# Mutating a nanobody against a clostridial esterase

The target is an esterase from Clostridia, possibly one domain of a larger protein: MNSKIYEGASSIIEAQWENHKVIIYLPPSWNKKGSRVYPAVLVQDGDQALKAVTPVLSELEELWSKEKGREFVLVMICPLDRLSEYTPWSAHAMSSRFPDFKGGGNEYLASLETKLLPWLSNNYKVDQENVSLLGYSLGGLISVYALTIQNCWRHVAGICSSFWYDGWMSWIESKNISKDLISLCVHYGTGEGKGKSGPMERAAEYAEKTGELLSQRLPGKVTVTKDDGGHHSFAGQRYRNGLLWLNEQLGIS

The starting binder is a nanobody: QVQLQESGGGLVQAGGSLRLSCAASGSISNIVMMGWYRQAPGKQRELLASILIGGSTSYADSVKDRFTISRDNAKNTVYLQINSLKPEDTAVYYCNSFVIYGPGNVRDYWGQGTQVTVSS

The two are predicted to dock like this:
Amino acid sequence: MNSKIYEGASSIIEAQWENHKVIIYLPPSWNKKGSRVYPAVLVQDGDQALKAVTPVLSELEELWSKEKGREFVLVMICPLDRLSEYTPWSAHAMSSRFPDFKGGGNEYLASLETKLLPWLSNNYKVDQENVSLLGYSLGGLISVYALTIQNCWRHVAGICSSFWYDGWMSWIESKNISKDLISLCVHYGTGEGKGKSGPMERAAEYAEKTGELLSQRLPGKVTVTKDDGGHHSFAGQRYRNGLLWLNEQLGIS
Amino acid sequence: QVQLQESGGGLVQAGGSLRLSCAASGSISNIVMMGWYRQAPGKQRELLASILIGGSTSYADSVKDRFTISRDNAKNTVYLQINSLKPEDTAVYYCNSFVIYGPGNVRDYWGQGTQVTVSS
């Protein structure tokens, strides 16, 4: 069952894909009766992302009206069990406020590739060979992790990705990255981890190391950016910059 | 213009429960999401739970098993049931409404907040 969140020249709808709620933005030229297919950007943490994404849409639509970048369908995926779906393997909780991580990420990513992409192609005119990922925190972690086990993602933006996750550095140091990836953005705050204990204290260090490693292994494909904020600082601006970066990448690819 | 009025806060012993209420009034027809946030002294405001206009709910990982958001559309009121309270849940709890008038034309409206204090 679909619900309209917004309808005008473009639209935002709430839909159901399997057990997941998805929030889908359809760009201004999108037409159910037309033959045009569109790139897509999948955004982790869908209902939390809606608030950060919606302010950016008019800026994107203005750019597209000037033929800058490329129209895309935006799919904000609401997790069912975030601490399971956004983690590649099990690990202990980050603090007493959280449950342990269950490591269901391989199954989640497999369902995106084998079920969500065809569903988007069939129902929303998405070119399933032109799909990108955007994620924040654990959503960033799982989006970059996807590049180590799948070859179907074209561009990836990881924002303040949880590269402090237990076992991540060993994994990424040893794994090949998808050759089909065109570009990757890693953004982090240099203040991430300040005032934290345990592995999270070194969050900015892990993000810097991950960005450096990926830049060396994927020459010409990786953009590493930073600001001076903590994990939650500038979240709206970080999402905006991620979406604008994706728009530029999609416009040249 | 949306006005939000929170109620239901107070002092409670650890392990206890409270039900927070947020009544919305004014130009409420364009509200697409309502949510509950909290802010402890010296901490950043954090999202706890949200409910979309279609009824779909979401929860922060830290509260998923203990907090429940619900809505009474006839009263334009959103509730947060907060169970198994711990001293670390002590904070000012804020109601938020998110309104979309168009692409890039969005508004956040906030209530005044209601204090929740959990004694050990």
């Amino acid at each position: 069952m679909n619900s309209k969140i917004y309808e005008g020249a473009s639209s935002i709808i709430e839909a159901q894909w399997e057990n997941h709620k998805v929030i889908i933005y359809l760009p201004p030229s999108w037409n159910k009766k037309g033959s045009r297919v569109y790139p897509a950007v999948l955004v982790q943490d869908g209902d939390q992302a809606l608030k950060a994404v919606t302010p950016v849409l008019s800026e994107l639509e203005e750019l597209w009206s000037k033929e800058k970048g490329r129209e895309f369908v935006l799919v904000m995926i609401c997790p069912l069990d975030r601490l399971s779906e956004y983690t590649p393997w099990s690990a202990h909780a980050m603090s007493s406020r959280f449950p342990d991580f269950k490591g269901g990420g391989n199954e989640y990513l497999a369902s995106l590739e084998t079920k969500l992409l065809p569903w988007l192609s069939n129902n929303y005119k998405v070119d399933q060979e032109n799909v990108s990922l955007l994620g924040y925190s654990l959503g960033g972690l799982i989006s970059v992790y996807a590049l180590t086990i799948q070859n179907c993602w074209r561009h990836v933006a990881g924002i303040c990705s949880s590269f402090w996750y237990d076992g991540w550095m060993s994994w990424i140091e040893s794994k090949n990255i998808s050759k089909d990836l065109i570009s990757l953005c890693v953004h982090y705050g240099t203040g991430e981890g300040k005032g934290k204990s345990g592995p999270m204290e070194r969050a900015a260090e892990y993000a810097e190391k991950t960005g450096e490693l990926l830049s060396q292994r994927l020459p010409g494909k990786v953009t590493v950016t930073k600001d001076d904020g903590g994990h939650h600082s500038f979240a709206g601006q970080r999402y905006r910059n991620g979406l604008l970066w994706l728009n530029e990448q999609l416009g040249i690819s | 213009q949306v006005q939000l009025q929170e109620s239901g806060g107070g002092l409670v012993q650890a392990g206890g429960s409270l039900r927070l209420s947020c009544a919305a009034s004014g130009s409420i027809s364009n509200i697409v999401m309502m949510g509950w946030y909290r802010q402890a002294p010296g901490k950043q405001r954090e999202l706890l739970a949200s409910i979309l206009i279609g009824g779909s709910t979401s929860y922060a990982d830290s509260v998923k098993d203990r907090f429940t958001i619900s809505r009474d559309n006839a009263k334009n009121t959103v509730y947060l049931q907060i169970n198994s309270l711990k001293p670390e849940d002590t904070a000012v709890y804020y109601c938020n409404s998110f309104v979309i008038y168009g692409p890039g034309n969005v508004r956040d409206y906030w209530g005044q907040g209601t204090q929740v204090t959990v004694s050990s």

On the target, the site spans strands carrying Ile5, Tyr6, Glu14, Lys21 and Ile23, and a helical stretch from Asp47 to Glu61. The nanobody's CDR2 loop lies against the strands, while CDR3 reaches along the helix to the target's Tyr6. Both chains are numbered sequentially, not by an antibody scheme.

Every structure and outcome here is computed, not measured. Mutations are always in the binder, and each design is built on and compared with the parent, the best design so far.

1. M33N and G102V. Met33 in CDR1 packs against the target's Lys51, while Gly102 in CDR3 only grazes its Tyr6. On this prediction, the pair would make binding much weaker. No reliable pose emerges. Shorter, polar asparagine may fail to cover the lysine's hydrocarbon stem, though valine could also be responsible.

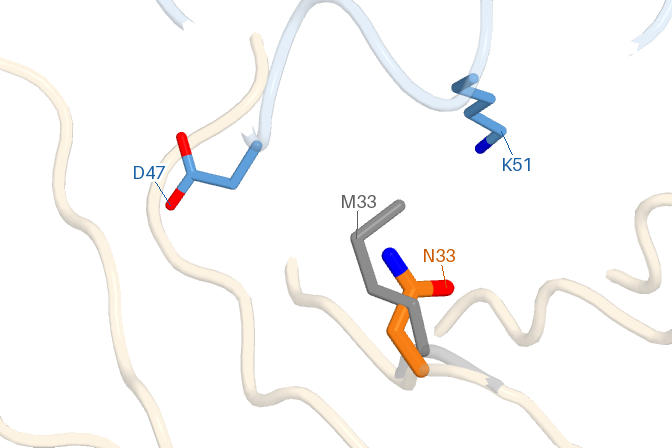
M33N laid onto the parent's pose near target Asp47 and Lys51, with the old side chain gray, the new one orange and target residues blue. These views use one predicted model apiece and draw its polar contacts as dashes; only those that persist from model to model count as bonds in the text.

2. F98Q and Y101F, both in CDR3. Phe98 also rests on the target's Lys51, and Tyr101 brushes its Tyr6. Given these mutations, the binder will likely bind far worse. The model cannot place it with confidence. Losing an aromatic face against the lysine seems costlier than losing a peripheral hydroxyl, but the two are not separated.

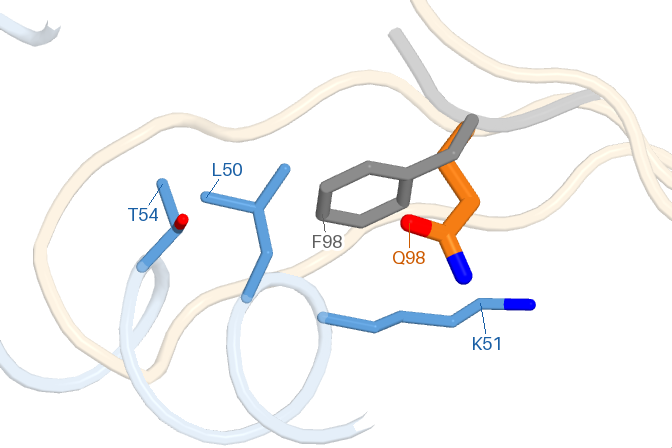
F98Q overlaid on the parent's pose, beside target Leu50, Lys51 and Thr54.

3. Y59S and G102S. Tyr59 in CDR2 lightly touches the target's Gln48, as Gly102 does its Tyr6. Predicted affinity improves, and this becomes the parent. Ser59 has no steady contact, and Ser102 still only skims Tyr6. Elsewhere, Met33 gains packing on target Leu50, while Pro103 leaves target Glu61 and Gly104 loses a backbone hydrogen bond to target Thr54. These contacts do not clearly explain the gain.

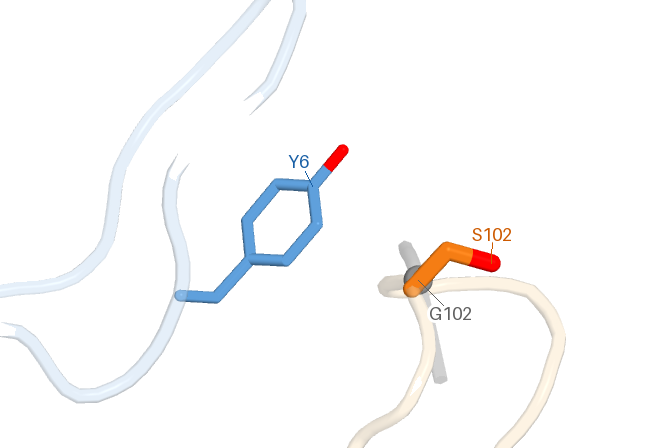
G102S next to target Tyr6.

4. L52Y and S56G, both in CDR2. Leu52 packs on the target's Glu14 and Ile23, while Ser56 hydrogen-bonds to that glutamate and leans on target Lys21. The likely effect is that binding gets much weaker. Tyr52 keeps leucine's partners, reaches Lys21 and hydrogen-bonds to the backbone of target Asp47. However, Gly56 loses serine's hydrogen bond and packing, and Met33 slips off target Leu50. The ring may make its extra contacts by unsettling its neighbors.

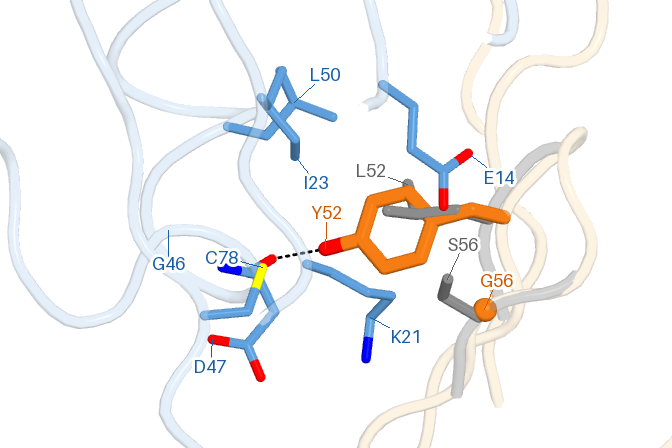
L52Y and S56G among target Glu14, Lys21, Ile23 and Asp47.

5. L52M and G55L. Leu52 sits on the target's Glu14 and Ile23, and Gly55 just reaches that glutamate. These mutations yield a far looser binder in the model, with no dependable pose. Methionine may fit less snugly than leucine, or the CDR2 turn may need glycine's backbone freedom.

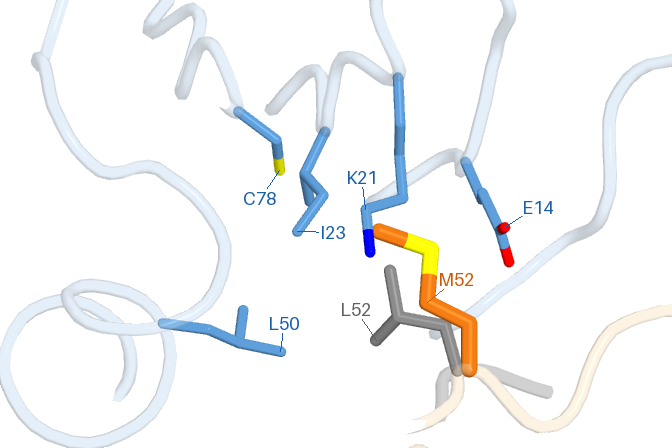
L52M placed on the parent's pose, near target Glu14, Lys21 and Ile23.

6. S56L and V106S. Ser56 contacts the target's Glu14 and Lys21, and Val106 in CDR3 packs on its Thr54. By this prediction, binding would be much weaker. The complex has no trustworthy arrangement. Serine at 106 plausibly gives up useful nonpolar contact with the helix, though neither mutation is tested alone.

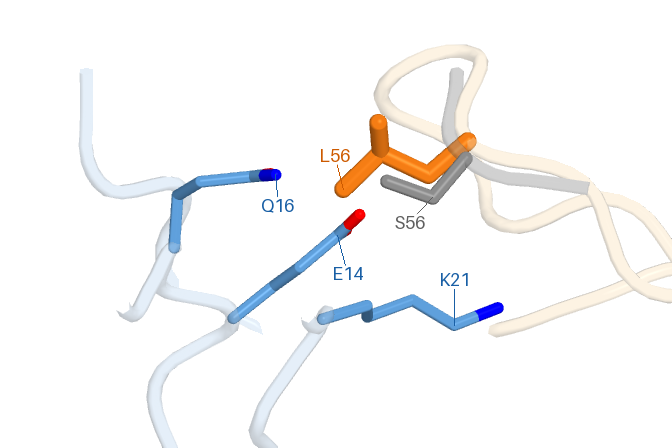
S56L superimposed on the parent's pose, by target Glu14, Gln16 and Lys21.

7. M33E and F98Y. In this parent, Met33 and Phe98 both pack on the target's Leu50 and Lys51. With these changes, the binder will likely bind far worse. No convincing pose is found. Glutamate might seem a good partner for lysine, but both mutations add polar groups to a patch that appears to prefer nonpolar cover.

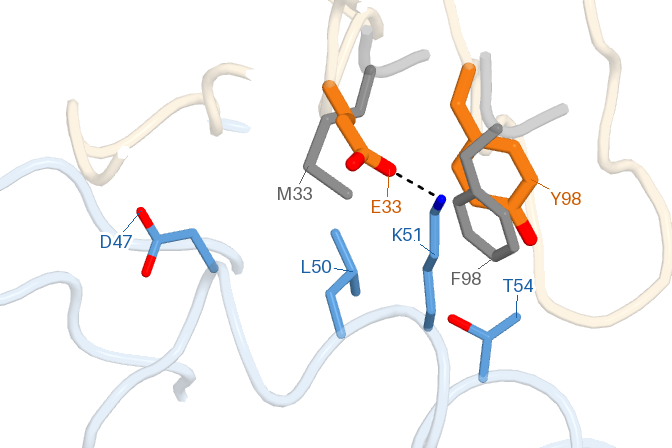
M33E and F98Y with target Asp47, Leu50, Lys51 and Thr54.

8. M33E, S56L, I100L and S102G. Met33 covers the target's Leu50 and Lys51, and Ser56 meets its Glu14 and Lys21. Ile100 packs on target Tyr6 and Thr54, while Ser102 grazes that tyrosine. Predicted affinity is greatly reduced. Leu100 keeps isoleucine's partners, Gly102 remains marginal, and Leu56 packs on Glu14 and Lys21 with a backbone hydrogen bond to the former. Glu33, though, hardly reaches Leu50, Lys51 or the target's like-charged Asp47. That lost packing is the likeliest cause.

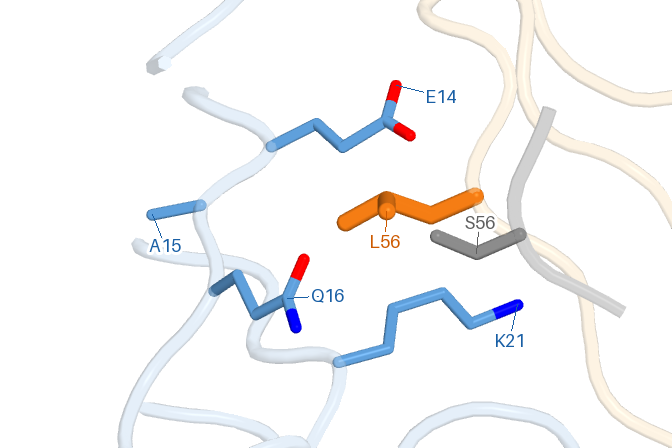
S56L against target Glu14, Ala15, Gln16 and Lys21.

9. S56G and G104P. Ser56 hydrogen-bonds to the target's Glu14 and packs on its Lys21, while Gly104 in CDR3 skims the target's Ser58. The expected effect is much weaker binding. The pose is uncertain. Glycine removes the side chain at 56, and proline both constrains CDR3 and removes a backbone hydrogen-bond donor. Either could matter.

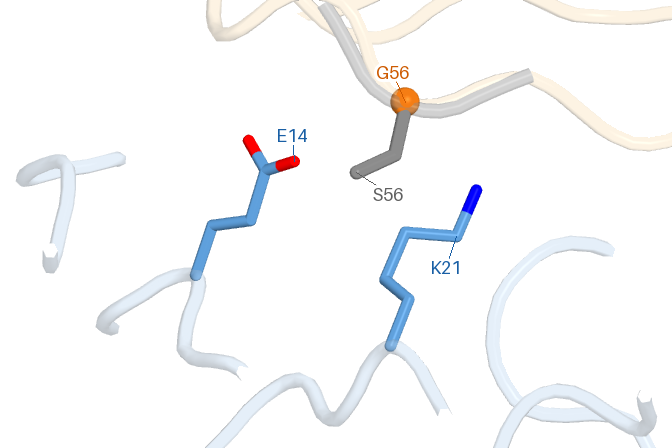
S56G shown on the parent's pose, near target Glu14 and Lys21.

10. L52R, I53V, F98Q and S102T. Leu52 packs on the target's Glu14 and Ile23, and Phe98 on its Leu50 and Lys51. Ile53 only brushes target Lys4, Ile5 and Glu14, as Ser102 does target Tyr6. Together, the mutations yield a much looser predicted binder. It finds no settled pose, perhaps because two hydrophobic contact residues become polar at once.

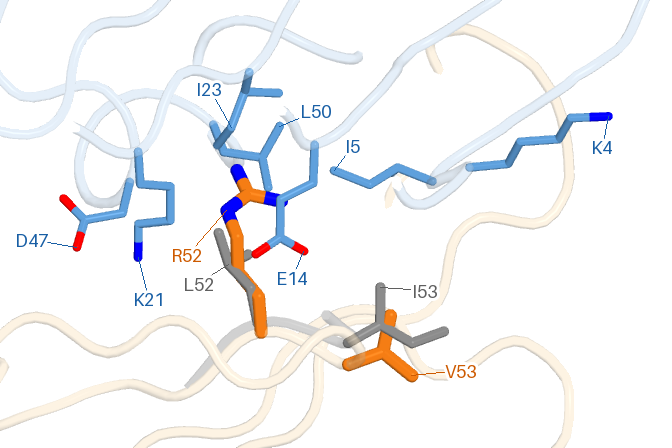
L52R and I53V laid onto the parent's pose, around target Ile5, Glu14, Lys21 and Ile23.

11. L52V and I53V. Leu52 reaches the target's Glu14 and Ile23, while Ile53 sits loosely by its Lys4, Ile5 and Glu14. On this prediction, binding would be weaker. Val53 stays as peripheral as isoleucine was. Val52 keeps Glu14 but trades Ile23 for Ile5, and Met33 loses target Leu50. Valine seems to have suitable chemistry for position 52 but too little reach.

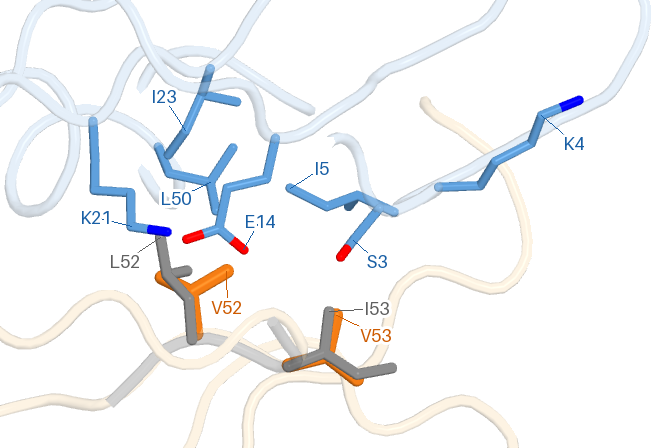
L52V and I53V beside target Ile5, Glu14 and Ile23.

12. L52E and T57D. Leu52 lies on the target's Glu14 and Ile23, whereas Thr57 has no lasting contact. So mutated, the binder will likely bind much worse. The model offers no firm pose. A carboxylate at 52 would face a hydrophobic side chain and another negative charge, a probable mismatch.

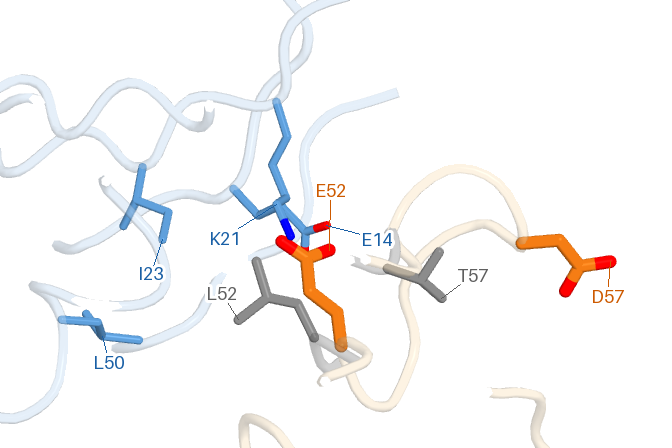
L52E and T57D overlaid on the parent's pose, near target Glu14, Lys21 and Ile23.

13. V32T, S50L, I53F and S56A. Val32 in CDR1 packs on the target's Ile5. In CDR2, Ser50 grazes target Asp47, Ile53 skims target Lys4, Ile5 and Glu14, and Ser56 contacts Glu14 and target Lys21. Computed affinity falls sharply. With no credible pose, the cause is unclear, though larger side chains at 50 and 53 could crowd the interface.

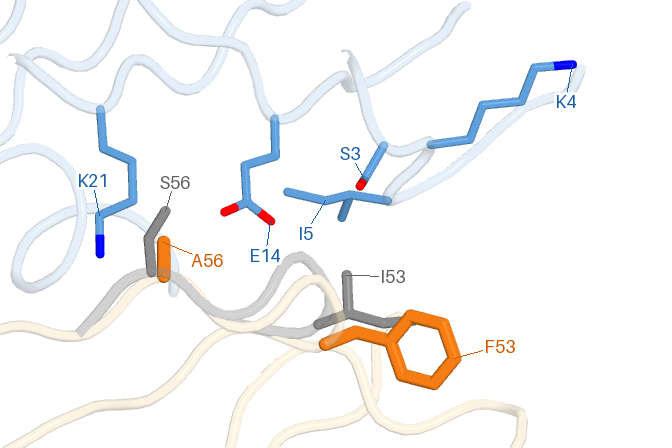
S56A and I53F placed on the parent's pose, by target Lys4, Ile5, Glu14 and Lys21.

14. S102R and G104L, both in CDR3. Ser102 lightly touches the target's Tyr6, and Gly104 the target's Ser58. The likely effect is that binding gets stronger, and this becomes the parent. Arg102 packs on target Tyr6 and Gly8 and hydrogen-bonds to the backbone of target Glu7. Leu104 packs on target Tyr6, Leu57 and Ser58, and its backbone hydrogen-bonds to Tyr6. Pro103 gives up packing on Tyr6 and Leu57, and Gly54 loses a hydrogen bond to target Glu14. The larger side chains seem to compensate by bridging strand and helix, though their contributions cannot be separated.

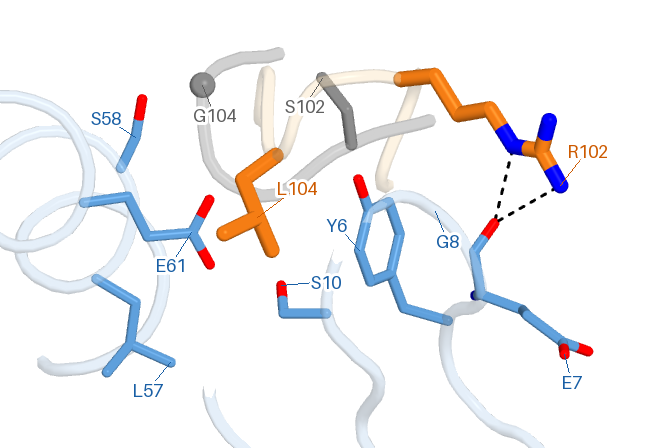
G104L and S102R with target Tyr6, Glu7, Gly8, Leu57 and Ser58.

15. I53S, S56L, P103G and V106P. Ile53 just reaches the target's Lys4, and Ser56 hydrogen-bonds to its Glu14 and Lys21. Pro103 brushes target Tyr6 and Ser58, while Val106 packs on target Thr54 and Pro55. These mutations yield a tighter predicted binder, which becomes the parent. Leu56 spreads over target Glu14, Ala15, Gln16 and Lys21, with a backbone hydrogen bond to Glu14. Gly103 adds one to Tyr6, Pro106 keeps valine's partners, and Ser53 stays peripheral. The binder's Ser50 gains hydrogen bonds to target Lys21 and Asp47, though its Asp61 loses a salt bridge to target Arg82. Both loops may be settling closer. S56L also appeared in designs 6 and 8, so its accompanying mutations probably explain the difference.

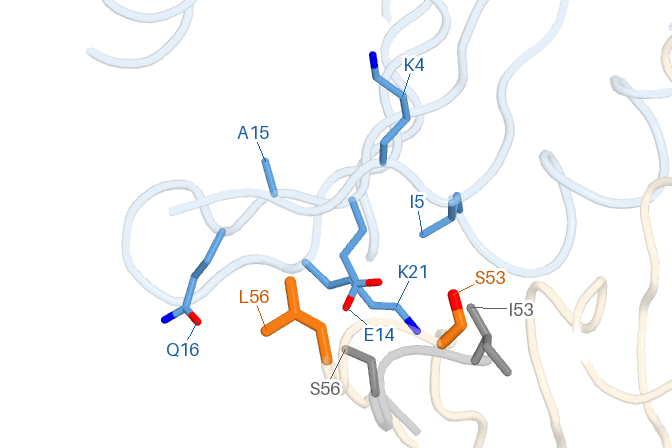
S56L and I53S near target Ile5, Glu14, Ala15, Gln16 and Lys21.

16. S58Y and D108S. The binder's Ser58 hydrogen-bonds to target Lys21 and Asp47, and its Asp108 forms a salt bridge with target Lys51. On this prediction, the pair would make binding much weaker. No confident placement remains. Tyrosine may be too bulky for serine's polar niche, and serine cannot replace aspartate's charge.

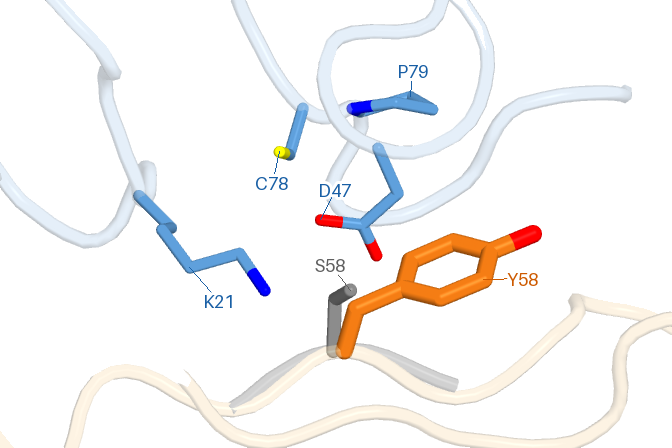
S58Y superimposed on the parent's pose, beside target Lys21 and Asp47.

The best overall is design 15, which carries I53S, S56L, Y59S, G102R, P103G, G104L and V106P. It has a confidently modelled interface and is predicted to bind far better than the start.

Its sequence is: QVQLQESGGGLVQAGGSLRLSCAASGSISNIVMMGWYRQAPGKQRELLASILSGGLTSSADSVKDRFTISRDNAKNTVYLQINSLKPEDTAVYYCNSFVIYRGLNPRDYWGQGTQVTVSS

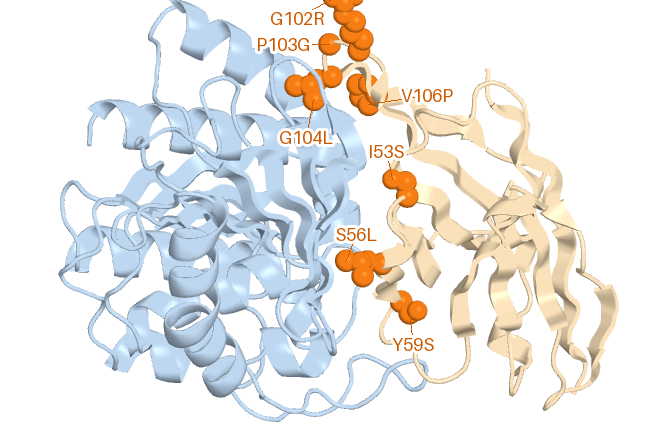
The final complex, with the target pale blue, the binder pale orange and side chains that differ from the start as orange spheres.

So what does this target want? Mutations always came in groups, so each preference is an inference. Around the target's Leu50 and Lys51, the predictions favor nonpolar cover from the binder's Met33 and Phe98, with its Tyr37, Asn96 and Asp108 meeting the lysine's charged tip.

On the strands, they favor a medium-sized hydrophobic residue at binder position 52, where no replacement design matched leucine. Leu56 can lie across the neighboring surface, while small serines at binder positions 50 and 58 hydrogen-bond to target Lys21 and Asp47. In CDR3, they favor nonpolar Ile100, Leu104 and Pro106 along the helix, with Arg102 and a flexible Gly103 against the target's Tyr6.

The predictions argue against polar or charged replacements at binder positions 33, 52, 98 and 106, glycine at 56, proline at 104, bulk at 50 or 58, and removing the charge at 108. They favor building out from lightly touching CDR3 positions while keeping the central packing intact.